Interviewer: The target is a DUF6318 domain-containing protein from Knoellia.

Target sequence: MRVPDAAKAHTEAGAIEFAKFVVNQADLAYVNVDDSVIKTLSGPSCEGCDVTIKGVADQKAAGERQVAPSLTILATNVLPSQNPDAYDVQVQVRSEKVDIVDTKGKTVNSTQAGKGVYRVATRWDGKQWTVADMGVE

Starting binder: QRLFEIDDEDEFTVEDLLRLFKRNARIYMKAILELLEEAKTKEKKQREEIIKKIIDLIERFIKAAEKFLKQIIEALEKEKKQ

Here is the predicted structure of the unmutated complex.
């Protein structure tokens, strides 16, 4: 797992890049059937992280996987903060309809085409950004 | 189960973007008003520091608004083509 160098900066811009990385990694967790990146990035008590972890576990138990990334990031907006260690970042996404296949490669479900806005609560823990929570706006 | 709820339209419309902008503008206004309230109770030196924070927030809000307006113009152009 490699956090991009731009997302490591202890700055507003770094928090934005970190939030974008998190959204993409949540999508990829379903593709790879692997929750380890989201677990690593999760701060304590990240309920939105737990939803993703549960979803990946359910997919794994069913022997299913998402065949490709479904999300495209369209724009980001950082919400105002007086704390340089805490930024809430809105991430506007478009979703494609992407097949979910079983162990034989048969399509058994799909993601939905659509759009949405993630909110990623980034928090600096003294050495790196973490996900304090994430959810849908 | 997925974390985010998908709207069945795959494009942000002008209306979607205006609603998001309006919501974000309210958040900026609330943050500015809270700093103004704090400034009322402070000594001159501390008040000057808070005013600098307010000016910074106003500048950030202006930049965010410009970004939203660009998105809205692009959405209008797409709707015109359709």
């Amino acid at each position: 797992m490699r956090v991009p160098d731009a997302a490591k900066a202890h700055t507003e811009a770094g928090a934005i890049e970190f939030a974008k990385f998190v959204v993409n990694q949540a999508d990829l967790a379903y593709v790879n059937v692997d929750d380890s990146v989201i677990k690593t990035l999760s701060g304590p008590s990240c309920e939105g992280c737990d939803v993703t972890i549960k979803g990946v576990a359910d997919q794994k138990a069913a022997g299913e996987r998402q065949v490709a990334p479904s999300l495209t990031i369209l724009a980001t907006n950082v919400l105002p903060s007086q704390n340089p260690d805490a930024y809430d970042v809105q991430v506007q996404v478009r979703s494609e309809k992407v097949d979910i296949v079983d162990t034989k490669g048969k399509t058994v479900n799909s993601t939905q085409a659509g759009k949405g806005v993630y909110r990623v609560a980034t928090r600096w823990d003294g050495k790196q950004w973490t996900v304090a929570d994430m959810g849908v706006e | 189960q997925r974390l985010f709820e998908i709207d069945d339209e795959d494009e942000f419309t002008v209306e979607d973007l205006l609603r998001l902008f309006k919501r974000n503008a309210r958040i900026y206004m609330k943050a500015i008003l809270e700093l103004l309230e704090e400034a009322k109770t402070k000594e001159k030196k501390q008040r000057e520091e808070i005013i600098k924070k307010i000016i910074d927030l106003i500048e950030r809000f202006i930049k965010a608004a410009e970004k939203f307006l660009k998105q809205i113009i692009e959405a209008l152009e797409k709707e015109k083509k359709q």

Designer: All structures and outcomes here are computational predictions, not measurements.

Interviewer: With glutamate in place of Ile27, is the binder stronger or weaker than the starting reference?

Designer: Neither; it's predicted to be about on par. From the binder's first helix, both side chains rest against the target's Leu79 and Pro80, so that contact apparently doesn't require isoleucine. The reference stays.

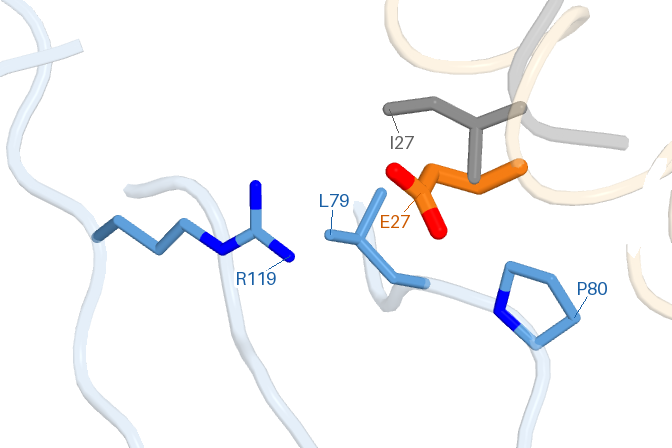
Glutamate in place of Ile27, with the old side chain gray, the new orange, and target Leu79, Pro80 and Arg119 blue. These views use one predicted model apiece and draw its polar contacts as dashes; the text counts only contacts that most of the models share.

Interviewer: Would leucine in place of Ile6, with glycine in place of Glu9, hurt binding?

Designer: No, it's expected to help, actually. In the binder's opening loop, isoleucine only grazes target Lys115, whereas leucine nestles against Val93, Gly114, Lys115, Gly116 and Tyr118. Glycine keeps position 9's backbone hydrogen bond to target Lys115, which needs no side chain. Leucine's shape may fit better, but the substitutions share the credit, and both enter the reference.

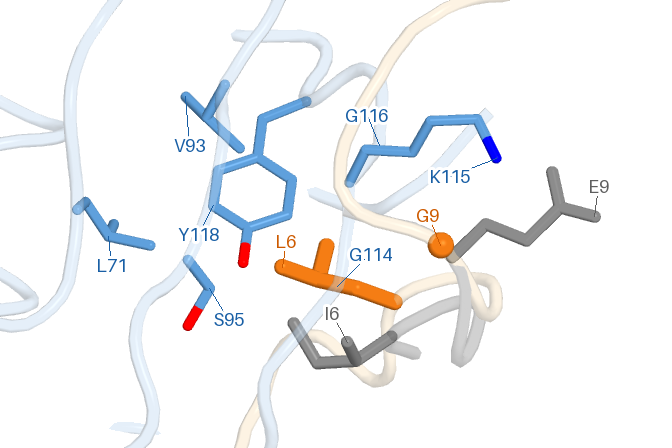
Leucine and glycine in place of Ile6 and Glu9, near target Val93, Lys115 and Tyr118.

Interviewer: Is binding better with threonine in place of Asp10, or not?

Designer: Not better; the prediction is essentially unchanged. Threonine still leans on target Arg94 and adds Ala113, to no evident benefit. The binder's loop keeps Asp10.

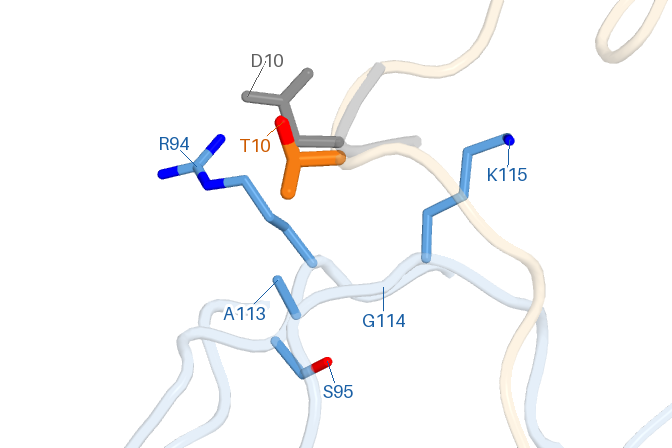
Threonine in place of Asp10, beside target Arg94 and Ala113.

Interviewer: With isoleucine in place of Leu6 and serine in place of Arg23, does the binder hold on as well?

Designer: No, it's predicted to hold less well. Isoleucine gives up leucine's packing and merely brushes target Gln112, while short, neutral serine loses the salt bridge to target Glu137. Either loss could matter, and neither substitution is kept.

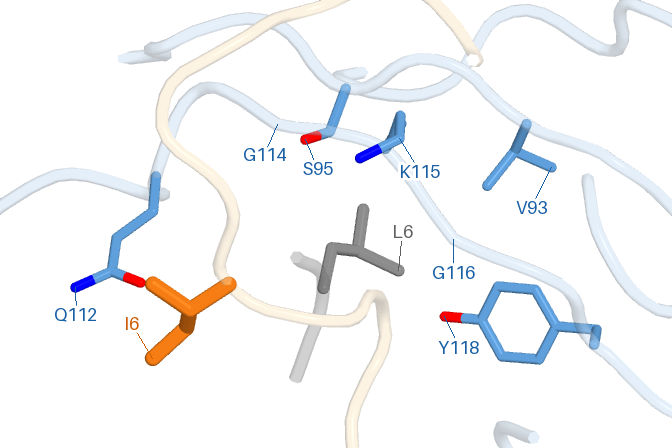
Isoleucine in place of Leu6, near target Gln112 and Lys115.

Interviewer: Do asparagine in place of Arg2 and proline in place of Arg23 improve binding, or are they a liability?

Designer: They're a large predicted liability. Binder Arg2 lies against target Tyr30 and hydrogen-bonds to Gln59 and Gln66; asparagine keeps none of that. Proline forfeits the bridge to target Glu137 and may also distort the binder's first helix. Both arginines stay.

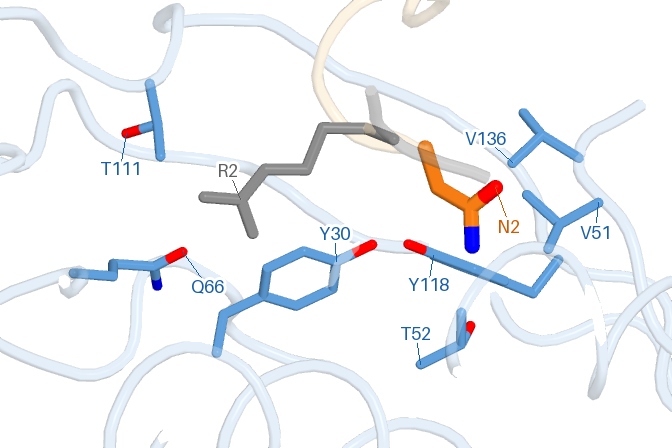
Asparagine in place of Arg2, with target Tyr30 and Gln66.

Interviewer: Is the design with tyrosine in place of Phe4 and threonine in place of Gln71 stronger or weaker?

Designer: Weaker, by prediction, so it's set aside. In the binder's opening loop, tyrosine loses phenylalanine's contact with target Tyr118. In the second helix, threonine loses the hydrogen bond to target Gln92, perhaps because it's too short.

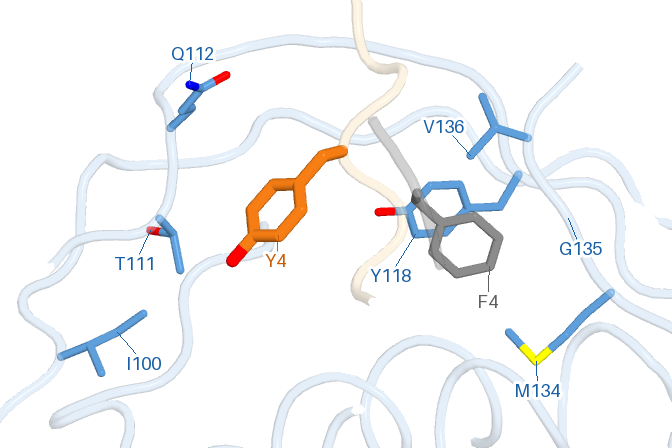
Tyrosine in place of Phe4, with target Tyr118 and Val136.

Interviewer: Would arginine in place of Ile27 hurt how the binder sticks?

Designer: No, it's expected to help. Arginine preserves the packing against target Leu79 and Pro80 and adds a salt bridge to Glu137. That bridge, which neither isoleucine nor glutamate can form, plausibly explains the gain. Binder Lys67 also gains a hydrogen bond to target Thr76. This becomes the reference.

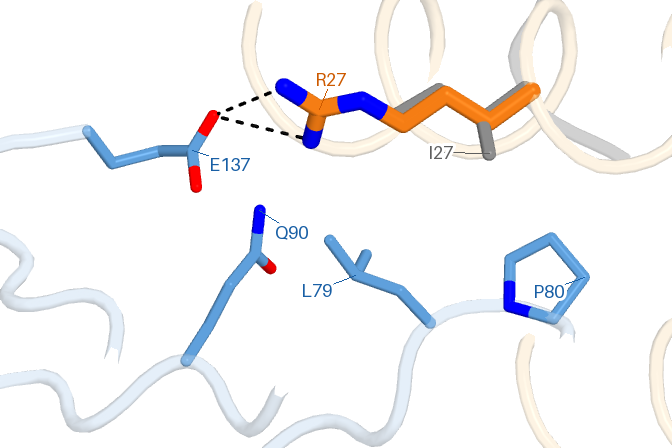
Arginine in place of Ile27, beside target Leu79, Pro80 and Glu137.

Interviewer: Is binding better with valine in place of Leu6 and serine in place of Tyr28?

Designer: Not better; it's modelled as about the same. Valine retains contact with target Gln112 and Gly114. Serine loses a hydrogen bond to target Val78's backbone and most contact with Pro80. The contacts don't explain why that costs so little. The reference stands.

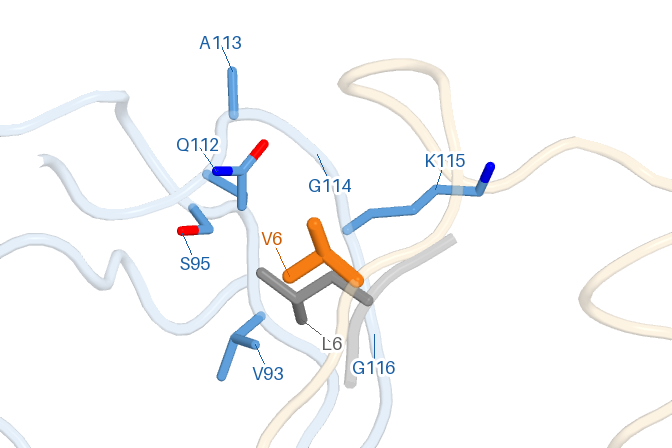
Valine in place of Leu6, beside target Gln112 and Gly114.

Interviewer: With aspartate in place of Glu5 and tyrosine in place of Phe68, does the binder hold as well as before?

Designer: No, its computed hold is weaker, so both are dropped. Aspartate only skims target Gln112, while tyrosine stays against target Asn77 and adds a hydrogen bond to Gln90. Binder Lys67 loses its added bond, but the cause remains unclear.

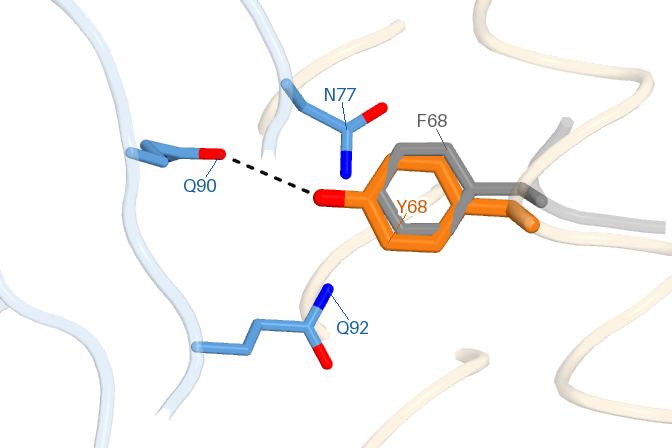
Tyrosine in place of Phe68, near target Asn77 and Gln90.

Interviewer: Do glutamate in place of Leu3 and glutamine in place of Leu6 improve binding, or are they a liability?

Designer: They're a predicted liability. Binder Leu3 sits against target Gly48, Val51 and Met134, and binder Leu6 against target Gln112, Gly114 and Lys115. Neither replacement keeps a lasting contact, and the loop loses backbone hydrogen bonds to target Tyr30 and Lys115. These polar side chains probably favor water over the surfaces the leucines cover. Both leucines stay.

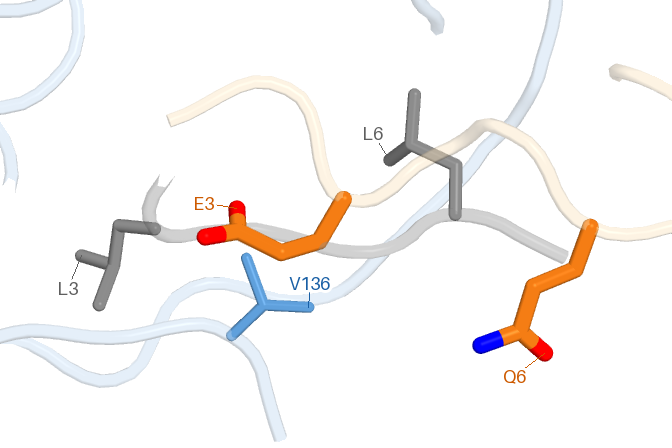
Glutamate and glutamine in place of Leu3 and Leu6, with target Val136 and the old binder overlaid on the new pose.

Interviewer: Does tyrosine in place of Leu57 make a stronger or weaker binder?

Designer: Weaker, as modelled. From the second helix, tyrosine still touches target Pro80 and adds hydrogen bonds to the backbone of Ser81 and Gln82. Those may not repay the cost of stripping water from polar groups. The binder keeps Leu57.

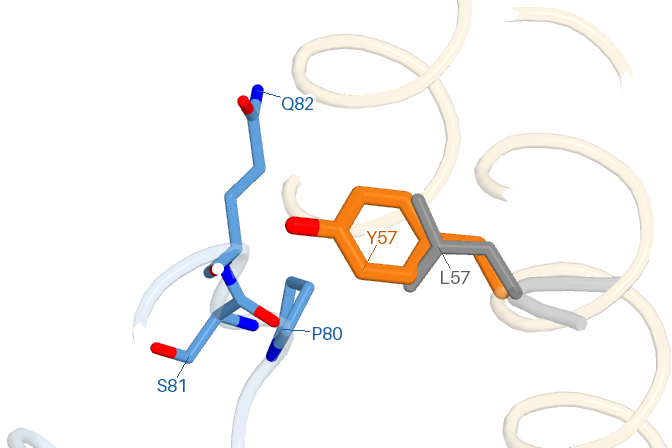
Tyrosine in place of Leu57, beside target Pro80, Ser81 and Gln82.

Interviewer: Would alanine in place of Glu11 hurt?

Designer: No, the prediction shows no real effect. Either residue only grazes target Lys115, so this loop side chain seems to contribute little. The reference is unchanged.

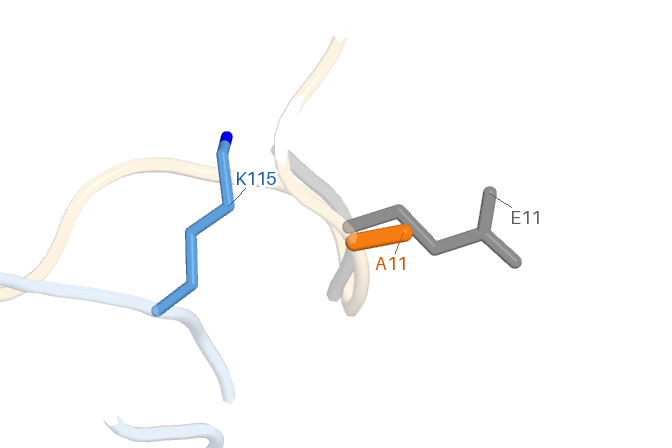
Alanine in place of Glu11, near target Lys115.

Interviewer: Is binding better with glutamine in place of both Leu3 and Leu57, or not?

Designer: It's predicted to be worse. Binder Gln3 keeps leucine's neighbors and hydrogen-bonds to target Thr52 and Gly48's backbone. Binder Gln57 trades packing against target Pro80 for a bond to Ser81's backbone. Hydrogen bonds may be poor compensation for nonpolar contact here, though either position could be responsible. Neither glutamine is kept.

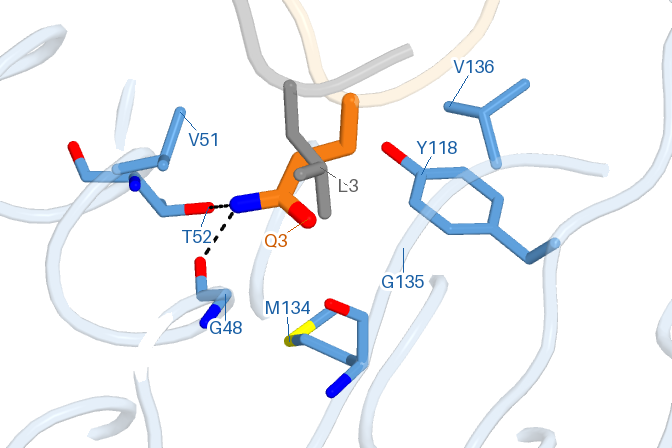
Glutamine in place of Leu3, with target Gly48, Val51, Thr52 and Met134.

Interviewer: With histidine in place of Phe4 and aspartate in place of Arg23, does the binder still hold on as well?

Designer: No, it's expected to hold less well. The more polar histidine loses target Tyr118 and scarcely reaches Val136. Negatively charged aspartate can't pair with target Glu137, and binder Arg27 loses its bridge there too. Both substitutions could contribute, and both are discarded.

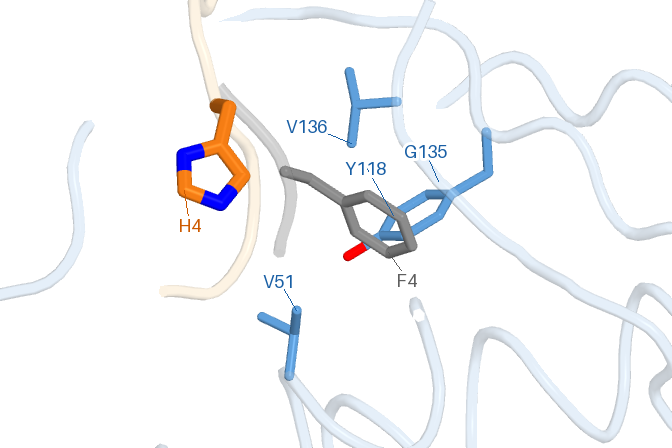
Histidine in place of Phe4, with target Tyr118 and Val136.

Interviewer: Are aspartate in place of Asn24 and arginine in place of Gln71 an improvement or a liability?

Designer: A large liability, by prediction. Their hydrogen bonds to target Gln90 and Gln92 survive, and arginine adds contact with target Ala75. But aspartate puts a negative charge on the first helix close to target Glu137. Repulsion is a plausible cause, though arginine's bulk may matter too. The reference stands.

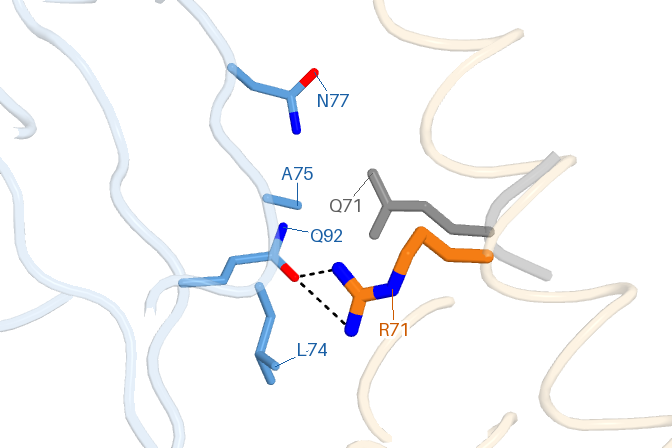
Arginine in place of Gln71, near target Ala75 and Gln92.

Interviewer: Is the binder stronger or weaker with alanine in place of Lys53?

Designer: Neither; computed binding is about level. Both residues, on the second helix, make only glancing contact with target Gln82, so there seems little to lose. The reference keeps Lys53.

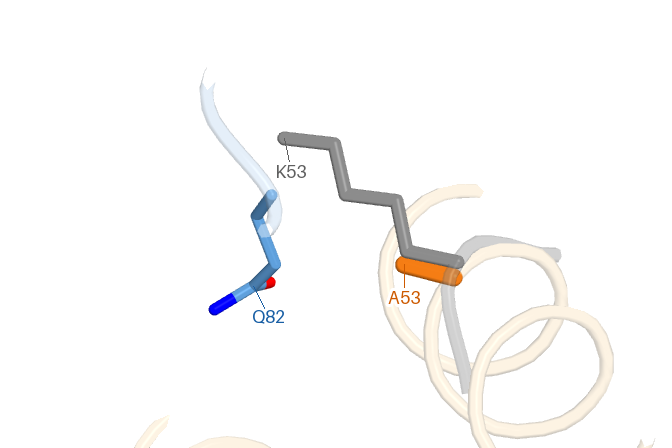
Alanine in place of Lys53, near target Gln82.

Interviewer: Would leucine in place of Phe4, with proline in place of Asp8, hurt how the binder sticks?

Designer: No, it's predicted to help. Leucine keeps contact with target Tyr118 while giving up Val136, and proline preserves the backbone hydrogen bond to target Lys115. Binder Leu3 gains a backbone hydrogen bond to target Tyr118, and binder Glu5 now lies against target Val136. Smaller leucine may let the loop settle, and proline may stiffen it, but their effects can't be separated. Both enter the reference.

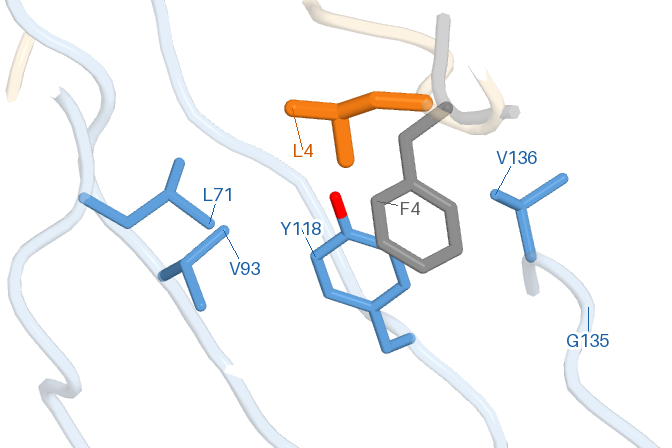
Leucine in place of Phe4, with target Tyr118, Gly135 and Val136.

Interviewer: Which design is best overall?

Designer: That one, which is predicted to bind far better than the start, with a confidently modelled interface. Its new residues are Leu4, Leu6, Pro8, Gly9 and Arg27.

Final binder: QRLLELDPGDEFTVEDLLRLFKRNARRYMKAILELLEEAKTKEKKQREEIIKKIIDLIERFIKAAEKFLKQIIEALEKEKKQ

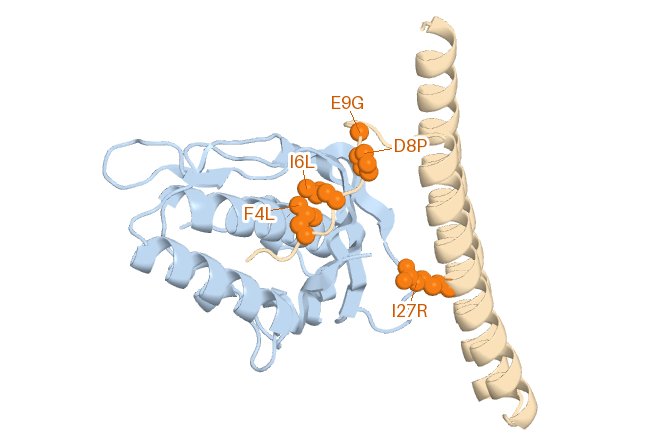
The final complex, with the target pale blue, the binder pale orange and the substituted side chains as orange spheres.

Interviewer: What does this target want from a binder?

Designer: In the binder's opening loop, the predictions favor nonpolar side chains at positions 3, 4 and 6, all leucine in the best design. Arg2 reaches target Tyr30, Gln59 and Gln66, while positions 7 to 9 hold target Lys115 through their backbone. Binder Phe12 also packs broadly, though no design varies it.

On the helices, they favor arginines at 23 and 27 facing target Glu137, neutral amides at 24 and 71 for target Gln90 and Gln92, and leucine at 57 against target Pro80. Binder positions 10, 11 and 53 look tolerant.

The predictions disfavor polar replacements at 3, 4, 6 and 57, aspartate at 23 or 24, and proline at 23, although most of that evidence comes from paired substitutions.